# Refining a minibinder against Schistocerca NATD1

The target is the protein NATD1 from Schistocerca: MLRRSARILARTVKPNASTTAIMQFSTDALEVSHDKSVKEFFITLGKERAVLQYDEDACGVVDLLHTEVPSIFQGKGVGRILAKAAFDYVHNNELKMKLTCDYLQKAIDSFPEYKKIVVN

The starting design is a 66-residue minibinder: NEVLRFFIRMVRNVEYFPYEVRRRFRYFYRRYEEGGEAELERYIRRNPSSFRALYERYYYYFLALQ

Computed backbone of the complex, before any changes:
């Protein structure tokens, strides 16, 4: 009987996580919240929020309106993280989007796979 | 320049808008509160597409409130 064990999989997925930038709670620890009742994606750090505001019409178009990233978030890639969360939401719900937000008009170039769901 | 002045008036009068409209103006209003018209103008210049969208969407609504 030839038997292969899958136990090797567990060993290969143990990164050296205890020594990574864990003490900083880096961008890997920044979670995007999505509040559909107020139509925002946001990241909270202390008392500050980075926010992406949107509207959604009855025709399935999400208007990505505005992004505000306080200076405390600089250098952490927060705008890109918010953009990805918003683009993923639109894509995963089979919607279309408008890039009214000035930042997102530039950020979309880093997500060329999502250009096909942008409308004007 | 007239467009900019009218928008600044919309921002200064945001309290007379319904909540859903005030929500869309929140960060422009915050800049006005923090640094007056000068800071708001700088913010508008950094966010021209967001500014234009708000102006066009709510221009006639605000005009009717006058």

The site lies mostly on the target's strands, where Val51, Gln53, Leu65 and His66 offer a packing surface among the acidic Glu40, Asp55, Asp63 and Glu68. Target Asp102 and Gln105 add a helical patch. The binder approaches with helices 2 and 4, plus Tyr43 of helix 3 and Asn47 in the following loop.

All structures and outcomes here are computed predictions, with no binding measured. Each trial modifies the best design so far, called the reference, and is compared with it.

## 1. Arg24 to Glu and Arg31 to Thr

Changing Arg24 to Glu and Arg31 to Thr, both in helix 2, is predicted to diminish binding sharply. The arginines form salt bridges with target Asp55 and Glu68, respectively, and the variant cannot be placed reliably. Removing positive charges while adding a negative one probably suits this acidic surface poorly.

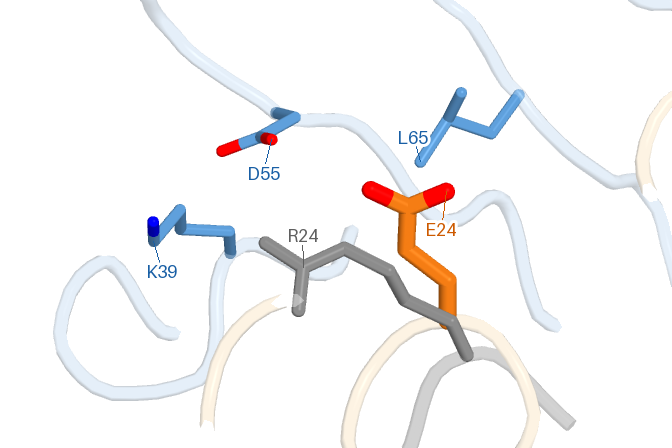
Arg24 to Glu near target Lys39 and Asp55, with the old side chain gray, the new one orange and target residues blue. Only one of the repeated predictions is pictured each time, with dashes for its possible hydrogen bonds; the text goes by what most predictions agree on, which may be fewer bonds.

## 2. Arg26 to Glu and Tyr27 to Arg

With Arg26 to Glu and Tyr27 to Arg, the design underperforms badly in silico. In helix 2 of the reference, Arg26 pairs with target Glu40, while Tyr27 rests against target Val51, Gln53, His66 and Glu68. No convincing complex emerges for the variant. Charge repulsion, loss of the ring or both could be responsible.

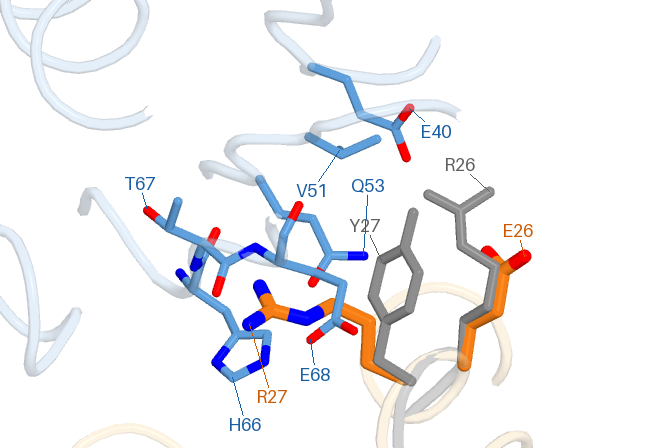
Arg26 to Glu and Tyr27 to Arg, overlaid on the reference pose beside target Glu40, Val51 and Glu68.

## 3. Arg24 to Tyr and Ser50 to Arg

Combining Arg24 to Tyr with Ser50 to Arg gives a much lower predicted affinity. Ser50, in helix 4, nestles against target His66 and hydrogen-bonds to it and to the Leu65 backbone. Arginine may be too bulky there, but the variant's placement is uncertain and either replacement could do the damage.

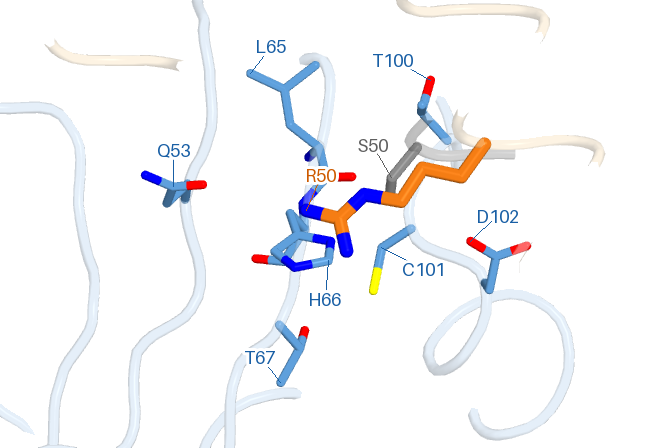
Ser50 to Arg, overlaid on the reference pose near target Leu65, His66 and Asp102.

## 4. Arg24 to Tyr

On its own, Arg24 to Tyr comes out far behind in the prediction. The salt bridge to target Asp55 gives way to a glancing contact with Gln53. The binder also shifts, losing the backbone hydrogen bond between its Arg23 and target Gln53, and Tyr27's packing against target His66. Arg24 appears to anchor helix 2, despite the like charge of target Lys39 nearby.

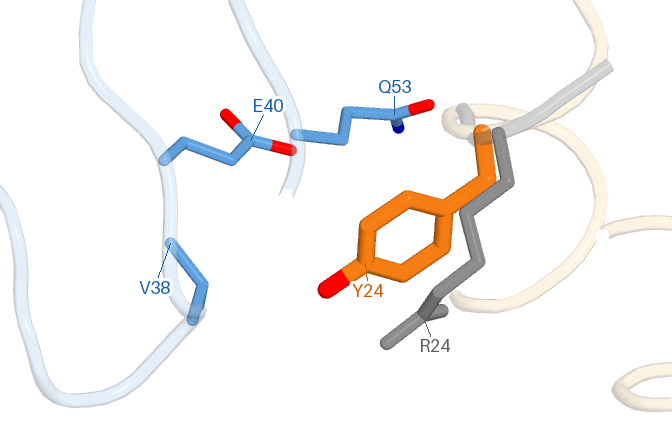
Arg24 to Tyr near target Val38, Glu40 and Gln53, with the old binder superimposed on the new pose.

## 5. Arg26 to His and Arg57 to Lys

Together, Arg26 to His and Arg57 to Lys are predicted to boost binding, and this variant becomes the reference. His26 gives up the bridge to target Glu40 and finds no lasting partner. In helix 4, Lys57 keeps the bridge to target Asp55 but not the one to Asp63. These losses do not explain the gain, and neither replacement can be credited separately.

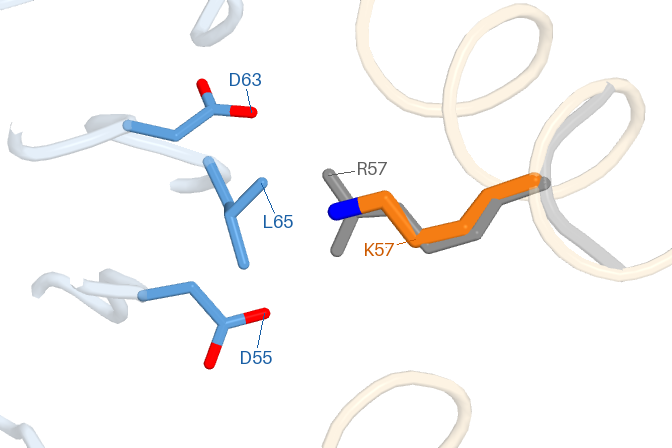
Arg57 to Lys beside target Asp55, Asp63 and Leu65.

## 6. Arg24 to Val

Arg24 to Val is expected to reduce affinity greatly. Arginine reaches target Asp55 and the Tyr54 backbone, whereas the short, nonpolar valine only grazes Gln53. The binder moves and gains some contacts, but its Ser49 and Ser50 lose hydrogen bonds to target Gln105 and His66, respectively. This again suggests that arginine's reach and charge hold the binder in position.

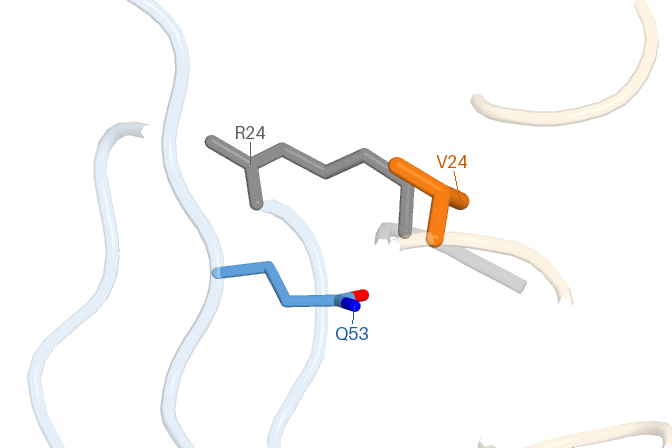
Arg24 to Val near target Gln53, with the old binder superimposed on the new pose.

## 7. Tyr27 to Phe

The Tyr27 to Phe variant outperforms the reference in silico and takes its place. The ring still lies against target Val51, Gln53 and Glu68, though no longer against His66. Tyrosine's hydroxyl makes no hydrogen bond to the target in the previous reference, so removing it may spare the cost of partly burying a polar group.

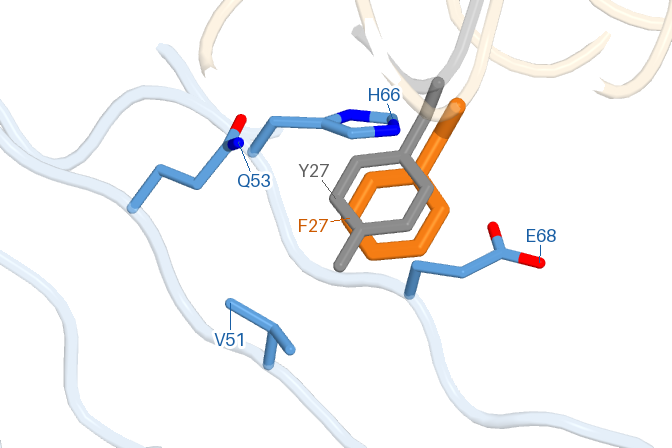
Tyr27 to Phe among target Val51, Gln53, His66 and Glu68.

## 8. Ser49 to Tyr

Predicted affinity is far lower after changing Ser49 to Tyr. Near the start of helix 4, the serine hydrogen-bonds to target Asp102 and Gln105. The tyrosine variant has no dependable docking arrangement, plausibly because a large ring cannot fit where the two chains approach so closely.

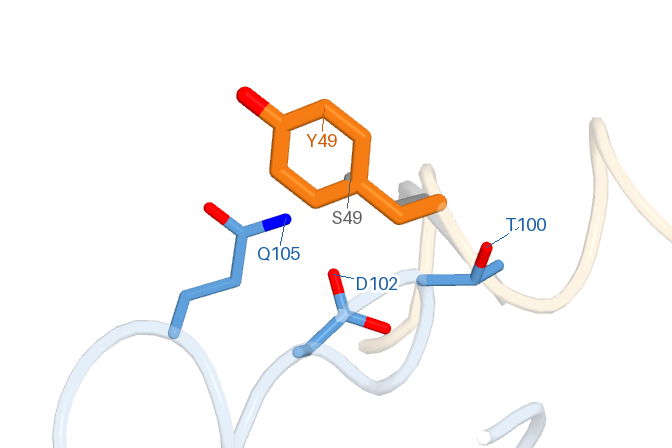
Ser49 to Tyr near target Thr100, Asp102 and Gln105.

## 9. Arg24 to Tyr and Phe28 to Gln

Pairing Arg24 to Tyr with Phe28 to Gln leaves the design behind in the prediction. By now Arg24 bridges target Glu40 and Asp55 and bonds to the backbone of Val38 and Tyr54, while tyrosine merely leans on Gln53. A turn along helix 2, Gln28 trades phenylalanine's faint contact with target His66 for a hydrogen bond to Glu68. This and a new bridge from binder Arg30 to target Glu48 may soften the loss, although the reference has changed since trial 4.

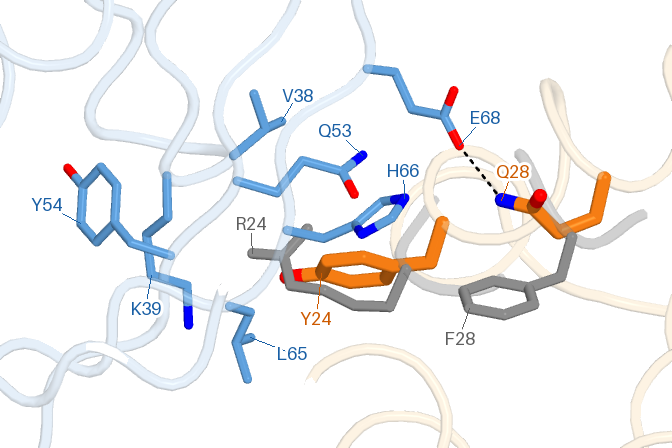
Arg24 to Tyr and Phe28 to Gln near target Gln53, His66 and Glu68.

## 10. Phe27 to His

Phe27 to His underperforms by a wide margin in silico. Phenylalanine covers target Val51, Gln53 and Glu68, but with histidine the binder finds no trustworthy position. Aromatic character alone seems insufficient, and the smaller, more polar ring probably matches this patch poorly.

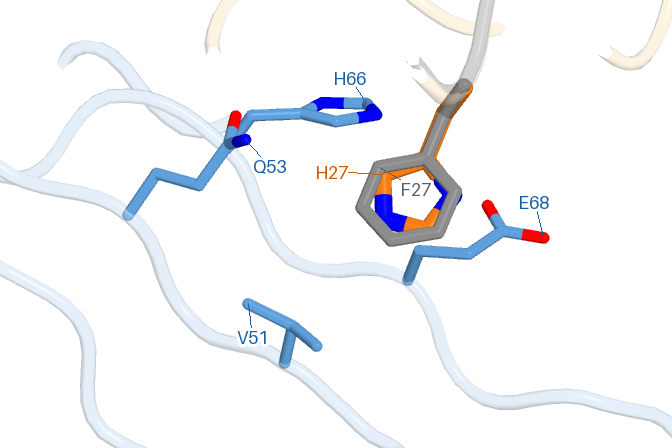
Phe27 to His, overlaid on the reference pose by target Val51, Gln53 and Glu68.

## 11. Arg46 to Leu and Ser49 to Pro

The replacements Arg46 to Leu and Ser49 to Pro are predicted to diminish binding severely. Arg46, in helix 3, only brushes target Asp102, and leucine makes no persistent contact. Pro49 sits against Asp102 but has neither a hydroxyl nor a backbone NH to donate hydrogen bonds. The binder shifts, and its Tyr43 loses hold of target His66. Proline is the likelier cause, though this trial does not isolate it.

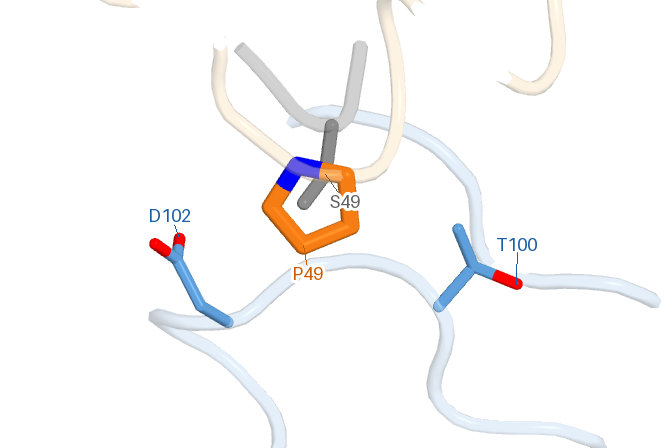
Ser49 to Pro near target Thr100 and Asp102, with the old binder superimposed on the new pose.

## 12. Lys57 to Tyr

Changing Lys57 to Tyr puts the design far behind in the prediction. The bridge to target Asp55 disappears, and tyrosine finds no stable contact in return. Binder Arg24 also loses its bonds to the target backbone. Since both arginine and lysine serve at position 57, positive charge is probably what matters.

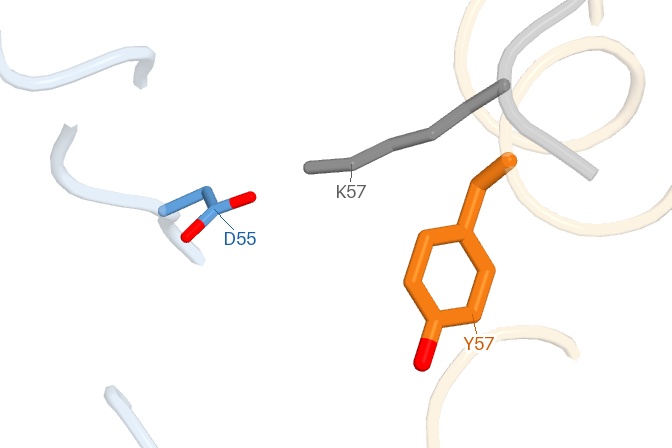
Lys57 to Tyr beside target Asp55.

## 13. Arg46 to Asp and Ser49 to Ala

With Arg46 to Asp and Ser49 to Ala, predicted affinity is much lower. Ala49 keeps the backbone hydrogen bond to target Asp102 but loses the side-chain bonds to Asp102 and Gln105. Asp46 drops arginine's marginal contact with Asp102 and might repel it from a distance. Either replacement could contribute.

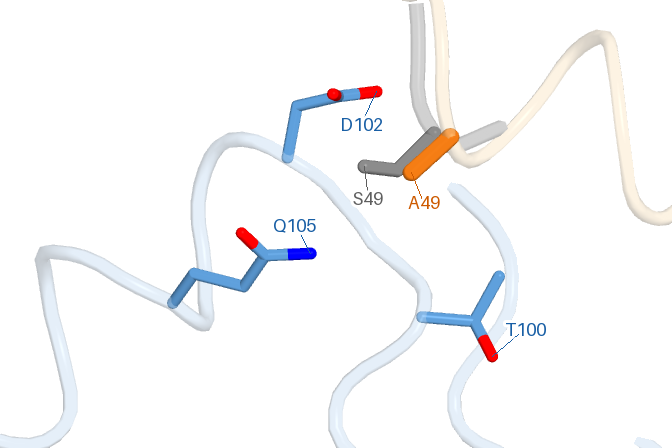
Ser49 to Ala near target Thr100, Asp102 and Gln105.

## 14. Ser50 to Thr

Ser50 to Thr is expected to enhance affinity and is carried into the reference. Threonine retains the hydrogen bonds to target His66 and the Leu65 backbone. Its own backbone still bonds to target Asp102, although its side chain does not, and binder Lys57 gains a bridge to target Asp63. The added methyl may steady the hydroxyl or improve the fit against His66.

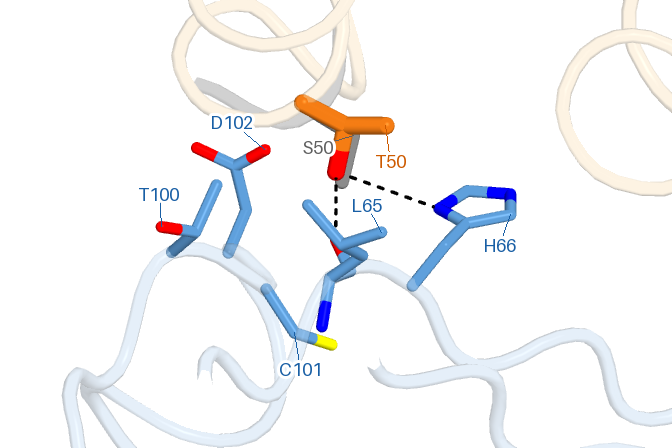
Ser50 to Thr beside target Leu65, His66 and Asp102.

## 15. Phe27 to Met

In silico, Phe27 to Met underperforms heavily. Methionine keeps the contact with target Glu68 but leaves Val51 and Gln53. A flexible hydrophobic chain apparently cannot substitute for the broad, flat face of a six-membered ring.

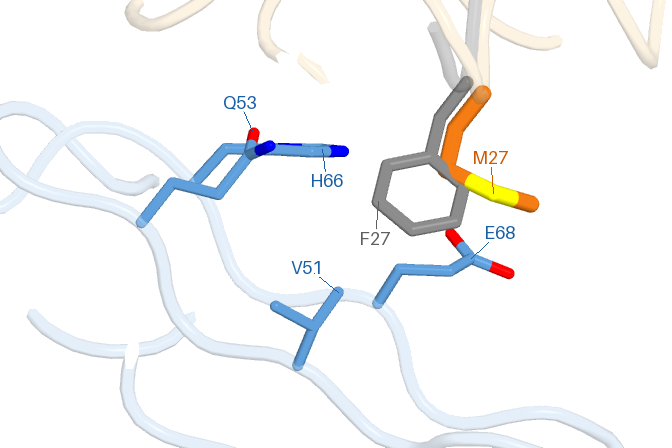
Phe27 to Met among target Val51, Gln53 and Glu68.

## 16. Ser49 to Gly

Ser49 to Gly leaves predicted affinity essentially unchanged, so the reference keeps serine. Glycine preserves the backbone bond to target Asp102, while the side-chain bonds to Asp102 and Gln105 vanish, as does binder Thr50's backbone bond to Asp102. The serine hydroxyl thus looks dispensable, at least when no side chain takes its place.

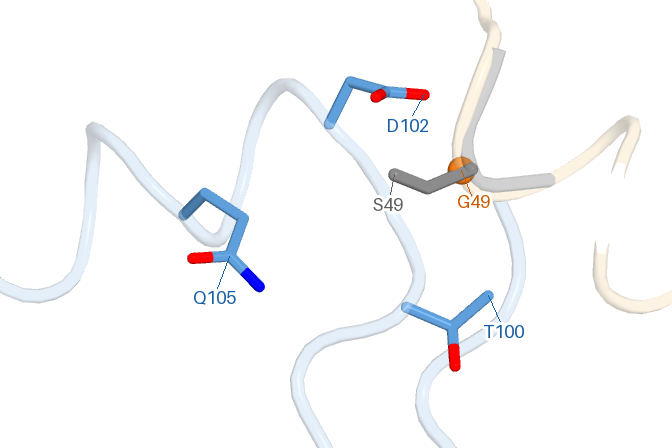
Ser49 to Gly near target Thr100, Asp102 and Gln105.

## 17. Ser49 to Ala

Taken alone, Ser49 to Ala comes out far behind in the prediction. It loses the same hydrogen bonds as glycine, so those losses cannot fully explain the outcome. The visible difference is that alanine presses against target Thr100. Perhaps a side chain in this tight, polar spot must pay its way with hydrogen bonds, while glycine leaves room to adjust.

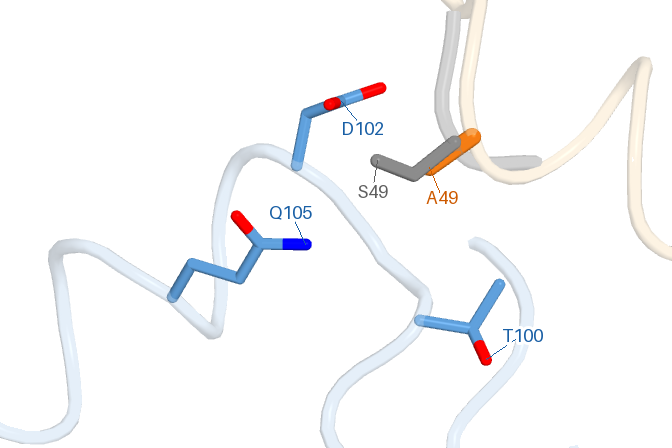
Ser49 to Ala beside target Thr100, Asp102 and Gln105.

## What the predictions favor

The best design comes from trial 14 and far outperforms the start in silico, with a confidently modelled interface. It carries Arg26 to His, Tyr27 to Phe, Ser50 to Thr and Arg57 to Lys.

Its sequence is: NEVLRFFIRMVRNVEYFPYEVRRRFHFFYRRYEEGGEAELERYIRRNPSTFRALYEKYYYYFLALQ

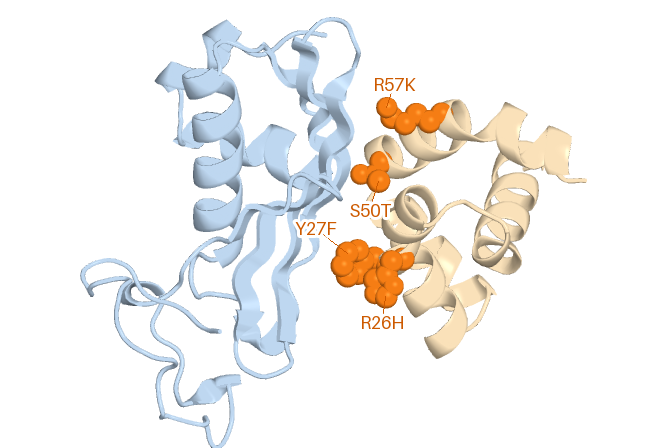
The final complex, with the target pale blue, the binder pale orange and side chains that differ from the start as orange spheres.

The predictions favor positive charges facing the target's acidic strands. Binder Arg24 reaches target Glu40, Asp55 and the nearby backbone, and binder Lys57 pairs with target Asp55 and Asp63. Not every salt bridge seems necessary, as the one from binder position 26 is absent from the best design.

For packing, they favor phenylalanine at binder position 27, over target Val51, Gln53 and Glu68. Near target Asp102, helix 4 does best with small residues: serine or glycine at 49 and threonine at 50. Binder Glu20, Arg23, Arg31, Tyr43, Asn47 and Pro48 complete the interface, though none is tested individually.

The modelled results argue against tyrosine or valine at binder position 24, histidine or methionine at 27, alanine or tyrosine at 49, and tyrosine at 57. New acidic residues, arginine at 27 or 50, and proline at 49 also look risky, but appear only in paired replacements.